How can a nanobody grip a surface where greasy side chains lie among acidic residues and exposed backbone? Nonpolar groups gain from burial, while polar groups need partners to replace the water they lose. This site on a ketosteroid isomerase homolog poses both demands. All structures and binding effects here are model predictions, and experiments might show otherwise.

Target sequence: MSDKFDVVETHSRYCDALDRGDADDLVAVFTEDAVWYCEPMGTFEGHQGLRTFCKAVHEMTPGSMRHTTSNHVVDVTGDTARLRCYLTGIVWDAARGVAPQVGGAGRYDAQLVRQDGAWKIRRLDVELYEVGDNLDERLTTS

Starting nanobody: QVQLVESGGGLVQPGRSLRLSCAASGYTLKNGFLAWYRQAPGKQRELVASINPLDETKYADSVKGRFTISRDNGKNTVYLQMNSLKPEDTAVYYCNVYFYGYWGQGTQVTVSS

The predicted pose of the binder on its target:
Amino acid sequence: MSDKFDVVETHSRYCDALDRGDADDLVAVFTEDAVWYCEPMGTFEGHQGLRTFCKAVHEMTPGSMRHTTSNHVVDVTGDTARLRCYLTGIVWDAARGVAPQVGGAGRYDAQLVRQDGAWKIRRLDVELYEVGDNLDERLTTS
Amino acid sequence: QVQLVESGGGLVQPGRSLRLSCAASGYTLKNGFLAWYRQAPGKQRELVASINPLDETKYADSVKGRFTISRDNGKNTVYLQMNSLKPEDTAVYYCNVYFYGYWGQGTQVTVSS
Repeated sequence: MSDKFDVVETHSRYCDALDRGDADDLVAVFTEDAVWYCEPMGTFEGHQGLRTFCKAVHEMTPGSMRHTTSNHVVDVTGDTARLRCYLTGIVWDAARGVAPQVGGAGRYDAQLVRQDGAWKIRRLDVELYEVGDNLDERLTTS
Repeated sequence: QVQLVESGGGLVQPGRSLRLSCAASGYTLKNGFLAWYRQAPGKQRELVASINPLDETKYADSVKGRFTISRDNGKNTVYLQMNSLKPEDTAVYYCNVYFYGYWGQGTQVTVSS
């Protein structure tokens, strides 16, 4: 029970650090040899790769963004764990008059290890779902 | 706030070349993500090319070897060099900061005899 909460907490800290653009907090939840992967965005390896990723995401979000997650499924085996969940990216931009809206959606598949009494992400795979005009058109035409 | 402005489209004959530009303001393209998409009439929008903060590039199979994405950090601009254009490349081309839903106005590319 507490292991499953701690695994979800580790992933939530990843989302929080990413949303704040805090690269130190971001890498702290990953192992030194971690891999972050999303097919269209590429592969970011180790803490240096993750710092590059964190800076890039922060710079591309001039307004506000929140990586929210749901439907967490956690499997724990000893000192390893797997977390799967959905991602709903919420974006808004008060200066441009853009109200909060879904900017992107997808899923996470994380592999974690217990390291020095803490759960850390060794591998995070991200699948992004298509979000665009044809989704809106599908809702209005079907 | 991010603004993306596409330019460089036009009407060209098959086999010719065009270079599209995506100029950004409110977003520093150095070490950033950017992708080119296209949408032909009656078709779904499709990914054409992308570049990531490590300058790694990816291409749709239909354009590999003909199109090249590149970045000029001094001008905060991303380019799509389109060589050996074919009628099936006819579409509105959009640049996008991947996965955030901010779309430019697009630029029309028409390839016909």

Numbering runs sequentially along each chain, without an antibody scheme. Mutations are always in the binder, and each mutant is built on and compared with the reference, the best design so far.

## Mutant 1

Q: How does Y27R + S50E + Y100L compare with the starting design?

A: It comes out far behind in the prediction, with no reliable pose. In the reference, binder Tyr27 (CDR1) lies against target Glu59 and Met60, Tyr100 (CDR3) against Met60 and Val91, and Ser50 (CDR2) grazes Pro40. Losing the rings or adding charges could be responsible.

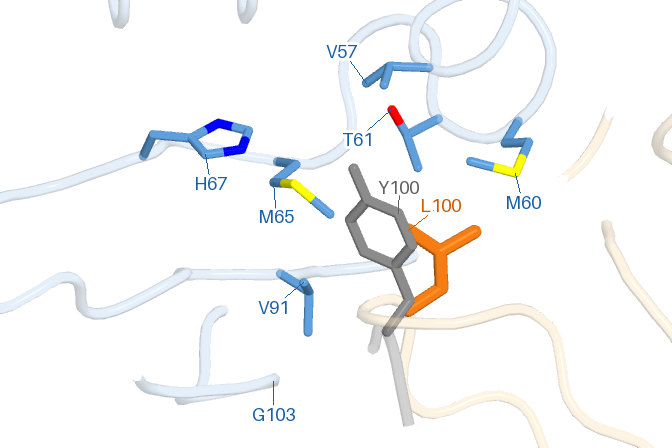
Y100L near target Met60 and Val91, with the old side chain gray, the new one orange and target residues blue. These views use one predicted model apiece and draw its polar contacts as dashes; the description keeps to bonds found in a majority of the models.

## Mutant 2

Q: What does G32D + S50W + P53D do?

A: Predicted binding is greatly reduced, and the placement becomes uncertain. Binder Gly32 (CDR1) and Ser50 only brush target Ala56 and Pro40, while Pro53 (CDR2) rests on Phe44 and Ala56. Carboxylates may suit this nonpolar patch poorly, and tryptophan may lack room.

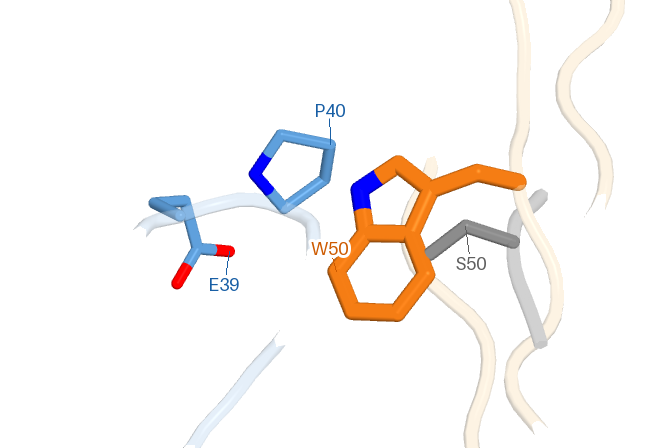
S50W beside target Glu39 and Pro40.

## Mutant 3

Q: How does F33W + P53E + G101H fare?

A: The calculation strongly disfavors it and finds no dependable pose. Binder Phe33 (CDR1) normally nestles among target Met41, Phe44, Phe53, Ala56 and Met60. A larger ring might crowd them, though the charge at binder position 53 or histidine at CDR3 position 101, near target Gly103, could also contribute.

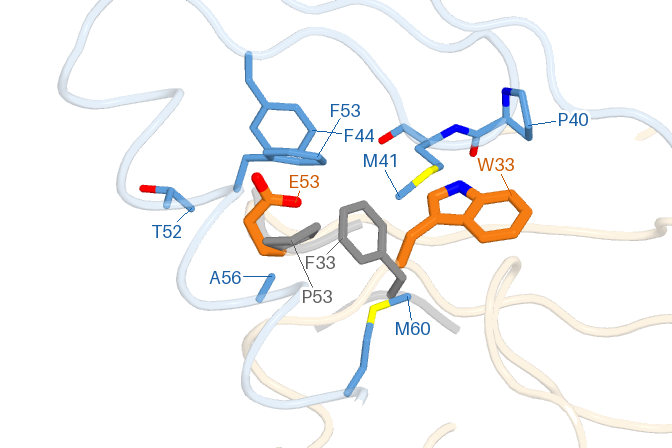
F33W + P53E overlaid on the reference pose, near target Met41, Phe44, Ala56 and Met60.

## Mutant 4

Q: What follows from Y98N + F99L?

A: Predicted binding is improved, and this becomes the reference. Previously, CDR3 Tyr98 covered target Pro40 and Met41, and Phe99 touched Leu128. In a shifted pose, Leu99 takes over Pro40 and Met41 and reaches Met60, which Asn98 also contacts. Binder Glu56 gains a hydrogen bond to the backbone of target Thr43. The smaller pair may seat the loop better, but neither mutation can be credited alone.

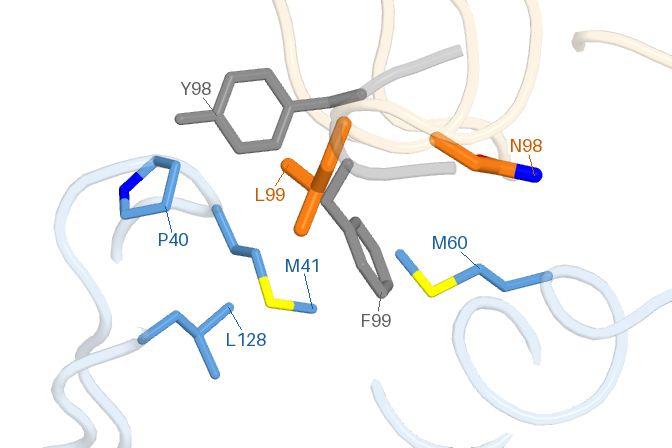
Y98N + F99L near target Pro40, Met41, Met60 and Leu128, with the old binder overlaid on the new pose.

## Mutant 5

Q: What is the effect of E56D + Y100F?

A: The modelled interaction gets weaker. In CDR2, Glu56 lay against target Gly42 and bonded to the Thr43 backbone, whereas the shorter Asp56 hardly reaches Thr43. Binder position 100 trades target Val131 for Met60, Gly103, Gly104 and Leu128. The lost hydrogen bond may matter, but the mutations are not separated here.

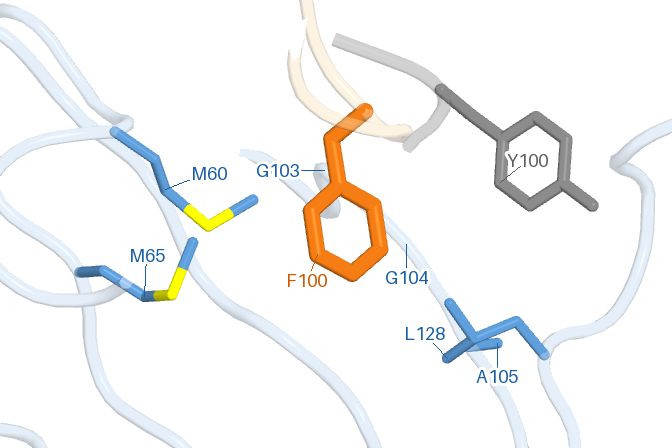
Y100F near target Met60, Gly103, Gly104 and Leu128, with the old binder overlaid on the new pose.

## Mutant 6

Q: Where does E56S + K58R stand?

A: Predicted binding is essentially unchanged, and the reference stays. Binder Ser56 loses the bond to target Thr43. CDR2 Lys58 had a salt bridge and a backbone hydrogen bond with target Glu39; Arg58 instead touches and hydrogen-bonds to Tyr37. Binder Tyr100 also gains a bond to the target Ala105 backbone, so gains may offset losses.

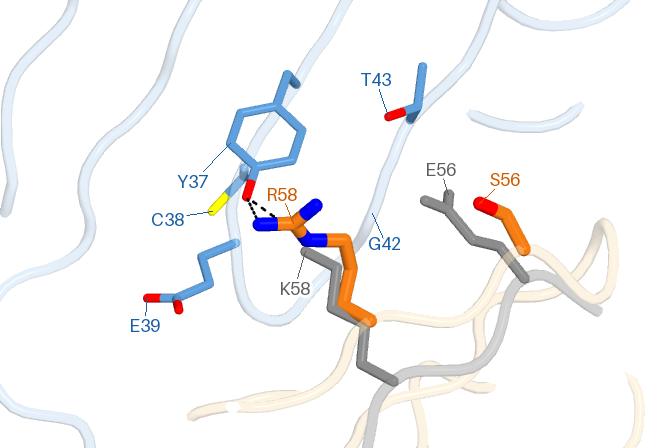
E56S + K58R near target Tyr37, Glu39, Gly42 and Thr43.

## Mutant 7

Q: What does Y100F do alone?

A: It comes out behind in the prediction. Without its hydroxyl, the binder's ring leaves target Val131 for Met65, Gly103 and Gly104. The pose shifts, and binder Leu99 loses target Met60, which may outweigh the new packing in this background. This mutation could therefore account for mutant 5's decline.

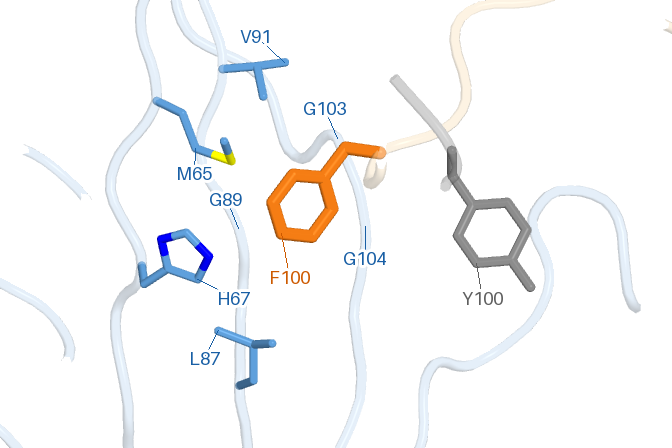
Y100F near target Met65, Gly103 and Gly104, with the old binder overlaid on the new pose.

## Mutant 8

Q: How does the calculation treat F33L?

A: It is heavily disfavored. Binder Leu33 keeps target Met41 and Met60 and adds Pro40, but loses Phe44 and Ala56. As the pose moves, new hydrogen bonds form, but the bond to target Thr43 and the salt bridge to Glu39 disappear. Phenylalanine's broad, flat ring apparently spans this patch in a way leucine cannot.

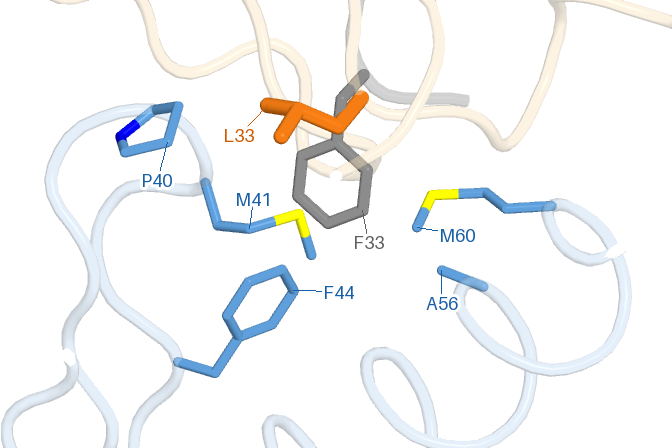
F33L among target Pro40, Met41, Phe44, Ala56 and Met60.

## Mutant 9

Q: What happens with N31S + N52T?

A: The modelled interaction gets much weaker, with no trustworthy pose. In the reference, CDR1 Asn31 touches target Ala56 and hydrogen-bonds to Glu59, while CDR2 Asn52 bonds to the Met41 backbone. Serine and threonine remain polar but may be too short to reach those partners.

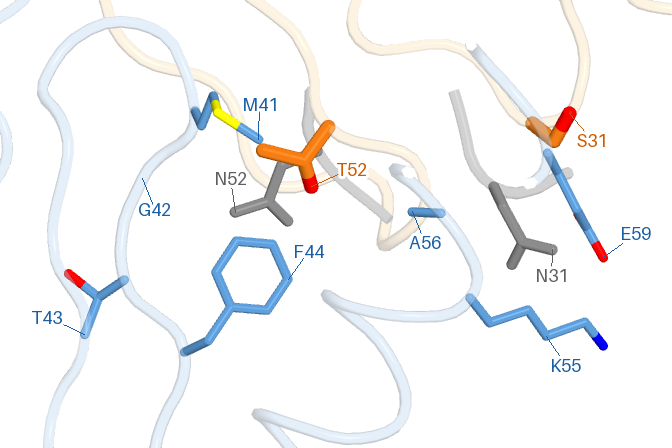
N31S + N52T near target Met41, Ala56 and Glu59.

## Mutant 10

Q: How does Y27P + N52S + N98H compare?

A: It falls far behind in the prediction, and its position is unresolved. Binder Tyr27 only skims target Glu59 and Met60, but proline could distort CDR1. The other mutations remove the binder's Asn52 amide, bonded to target Met41, and put a ring where Asn98 meets target Met60. Any of them could contribute.

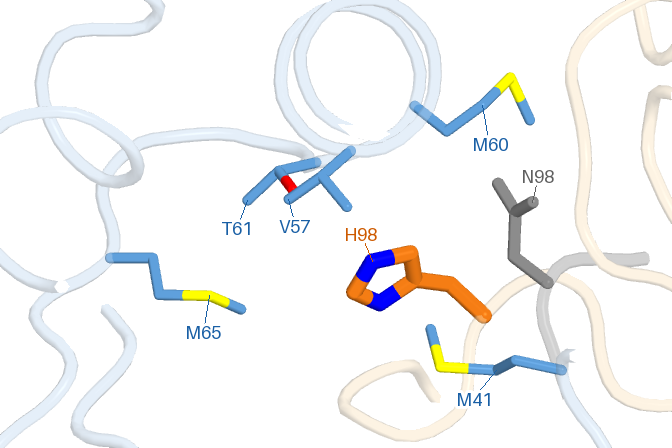
N98H near target Val57, Met60 and Thr61.

## Mutant 11

Q: What does N52M do by itself?

A: Predicted binding drops sharply, leaving no credible pose. Methionine's side chain cannot donate a hydrogen bond to the target Met41 backbone as binder Asn52 can. With the serine and threonine mutants, this suggests that both the polarity and the shape of the amide matter.

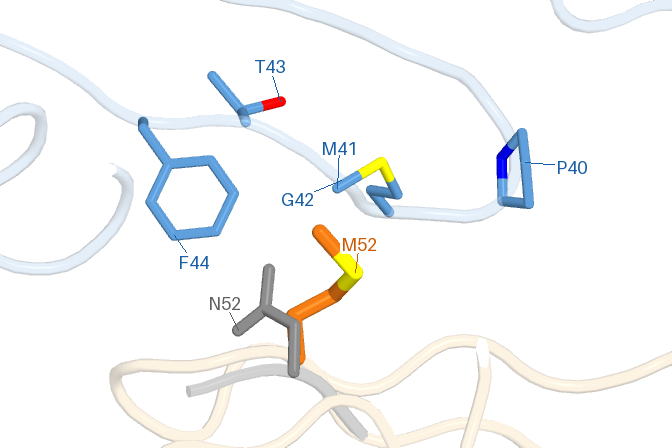
N52M overlaid on the reference pose, beside target Met41, Gly42, Thr43 and Phe44.

## Mutant 12

Q: What comes of E56D + L99F + Y100F?

A: The calculation disfavors it. The pose shifts, and binder Phe99 keeps target Pro40 and Met41 but exchanges Met60 for Val131. Binder Asp56 scarcely meets target Thr43, and Phe100 moves to Met65, Gly103, Gly104 and Leu128. Mutant 5 also fell behind, so L99F need not be the cause.

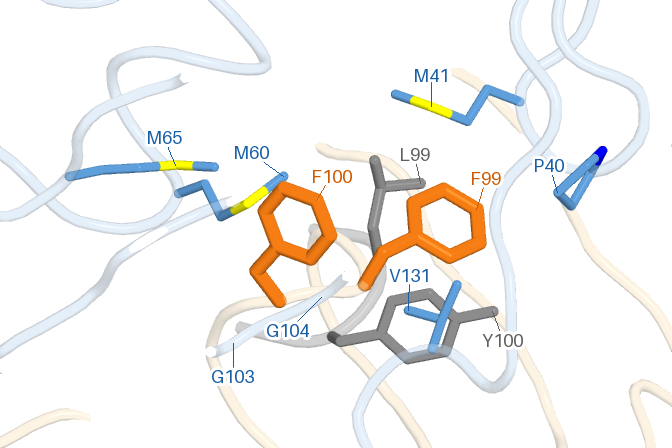
L99F + Y100F near target Pro40, Met41, Met60 and Val131, with the old binder overlaid on the new pose.

## Mutant 13

Q: How does F33Q + P53T + K58Y perform?

A: Predicted binding is much reduced, and no convincing pose emerges. Binder Gln33 brings a polar amide to the greasy patch around target Met41 and Phe44, a plausible cost. The mutant also gives up binder Pro53, which rested on target Ala56, and the charge that paired Lys58 with target Glu39.

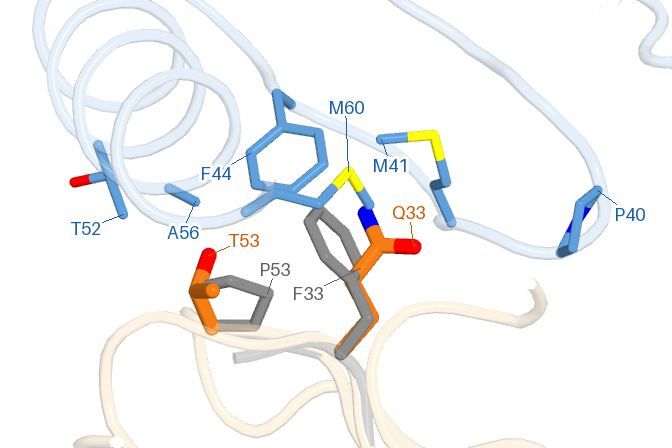
F33Q + P53T overlaid on the reference pose, near target Met41, Phe44, Ala56 and Met60.

## Mutant 14

Q: What is the result of K58N + Y100F + G101V?

A: It comes out ahead in the prediction and becomes the reference. Binder Gly101 had no steady contact, whereas Val101 rests on target Thr61. Binder Phe100 moves from target Val131 to Gly103, and Phe33 and Asn52 add Val57 and Phe44, respectively. This packing may compensate for Asn58 giving up the salt bridge to target Glu39 and binder Asn31 losing its bond to Glu59. Y100F was disfavored alone, so its companions evidently matter.

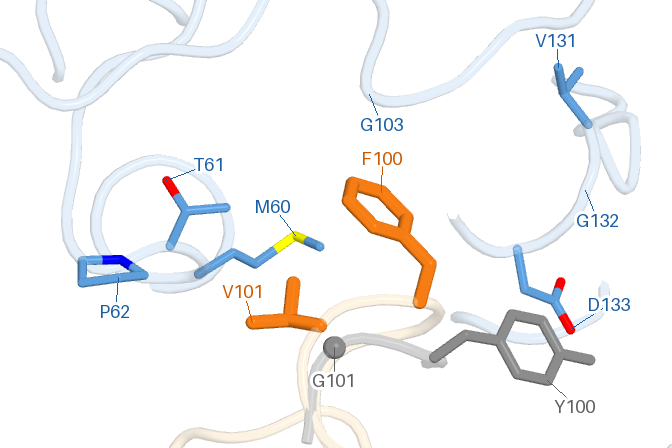
Y100F + G101V near target Thr61, Gly103 and Val131.

## Mutant 15

Q: What does P53G + Y102S bring?

A: The modelled interaction weakens greatly, with no settled pose. Binder Pro53 now only grazes target Phe44, Thr52 and Ala56, and CDR3 Tyr102 grazes Met60 and Pro62. Such light contacts explain little; one possibility is that these residues support the loops' shapes.

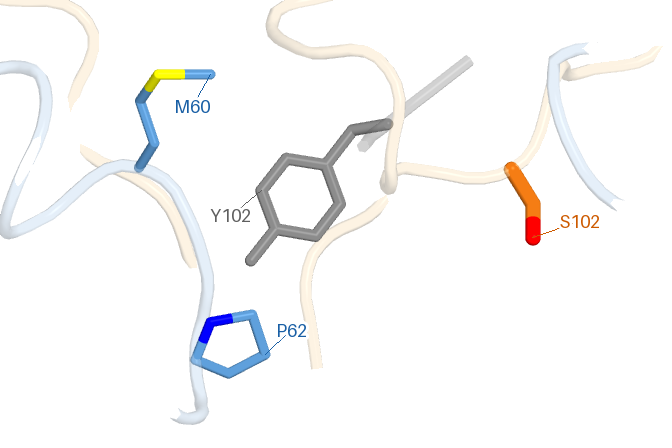
Y102S overlaid on the reference pose, near target Met60 and Pro62.

## Mutant 16

Q: How does P53I fare alone?

A: It is strongly disfavored by the calculation. Binder Ile53 sits more fully against target Phe44, Thr52 and Ala56 than proline did. However, binder Phe33 loses target Val57, Asn52 loses Phe44, and Leu54 loses Thr52. Every replacement of Pro53 has been in a mutant far behind, suggesting that its compact, rigid ring positions its neighbors.

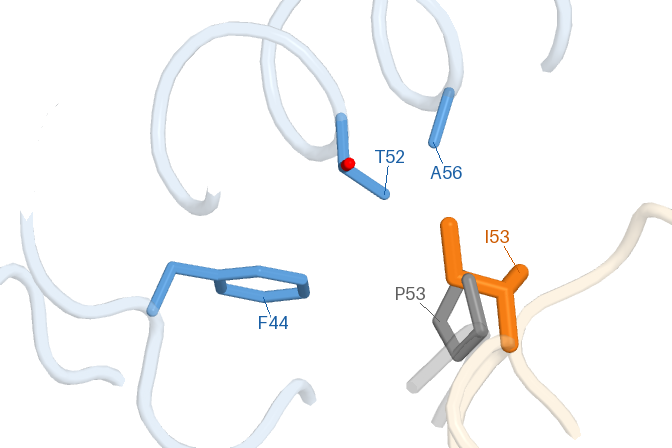
P53I beside target Phe44, Thr52 and Ala56.

## Mutant 17

Q: What happens with Y27R + L54R + V101I?

A: Predicted binding is greatly reduced, and the pose is uncertain. Arginine replaces CDR2 Leu54, which lay on target Phe44 and Thr52, where a charge may be hard to bury. The binder also loses Tyr27, lightly touching target Glu59, and adds bulk at position 101 beside target Thr61. The effects cannot be separated.

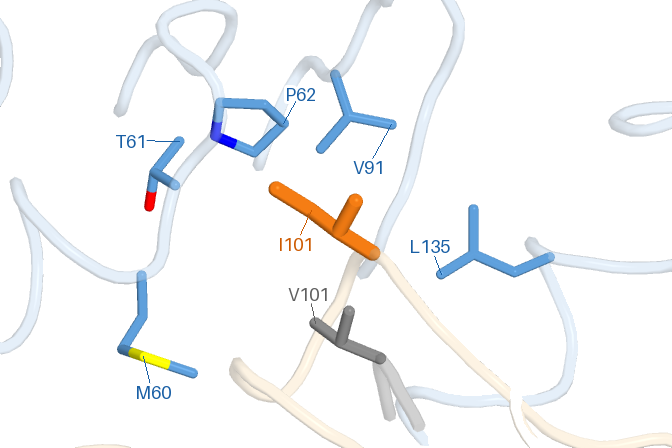
V101I near target Met60, Thr61 and Pro62.

## Mutant 18

Q: What does E56D do alone?

A: The modelled interaction gets stronger, making this the reference. Binder Glu56 touched target Gly42 and Thr43 and bonded to both the side chain and backbone of Thr43. Asp56 keeps only the backbone bond, so contacts do not explain the gain. A shorter side chain may cost less to immobilize, provided it can reach; in mutants 5 and 12 it barely did.

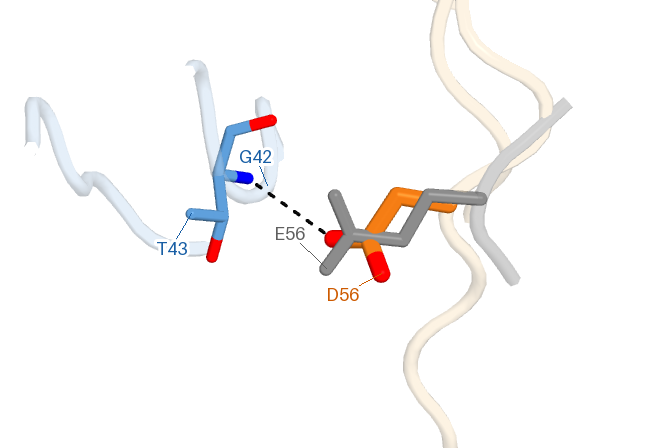
E56D beside target Gly42 and Thr43.

## What the target wants

Mutant 18 is the best design overall, far ahead of the start in the prediction and with a confidently modelled interface. It carries E56D + K58N + Y98N + F99L + Y100F + G101V.

Final nanobody: QVQLVESGGGLVQPGRSLRLSCAASGYTLKNGFLAWYRQAPGKQRELVASINPLDDTNYADSVKGRFTISRDNGKNTVYLQMNSLKPEDTAVYYCNVNLFVYWGQGTQVTVSS

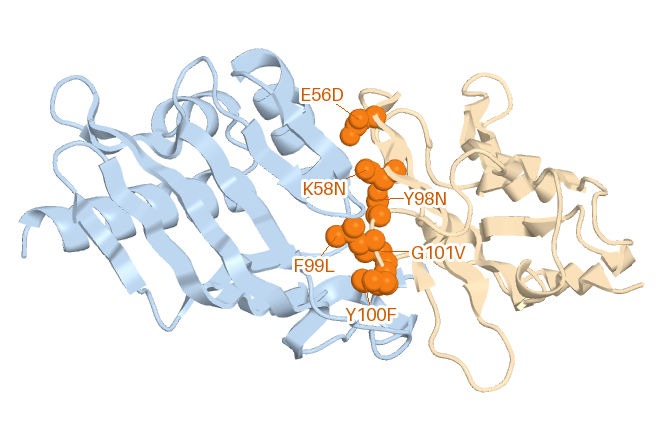
The whole final complex, with the target pale blue, the binder pale orange and side chains that differ from the start as orange spheres.

The predictions favor a closely fitted nonpolar center. Binder Phe33 spans target Met41, Phe44, Ala56, Val57 and Met60. Around it, medium aliphatic side chains fit: binder Leu99 on target Pro40, Met41, Met60 and Leu128, Leu54 on Phe44 and Thr52, and Val101 on Thr61. Binder Pro53 appears to matter more for shape than for contact.

They also favor short polar side chains that meet the target's backbone: binder Asn52 at Met41 and Thr43, Asp56 at Thr43, and Asn98 at Met60. Framework Arg45 adds a bond to the target Gly132 backbone, while the salt bridge to target Glu39 appears dispensable.

The calculation argues against replacing binder Phe33, Asn52 or Pro53 and, less directly, against placing charges on the nonpolar patch. At binder positions 56 and 100 the favored side chain seems to depend on the rest of the design, and extra contacts alone do not ensure stronger predicted binding.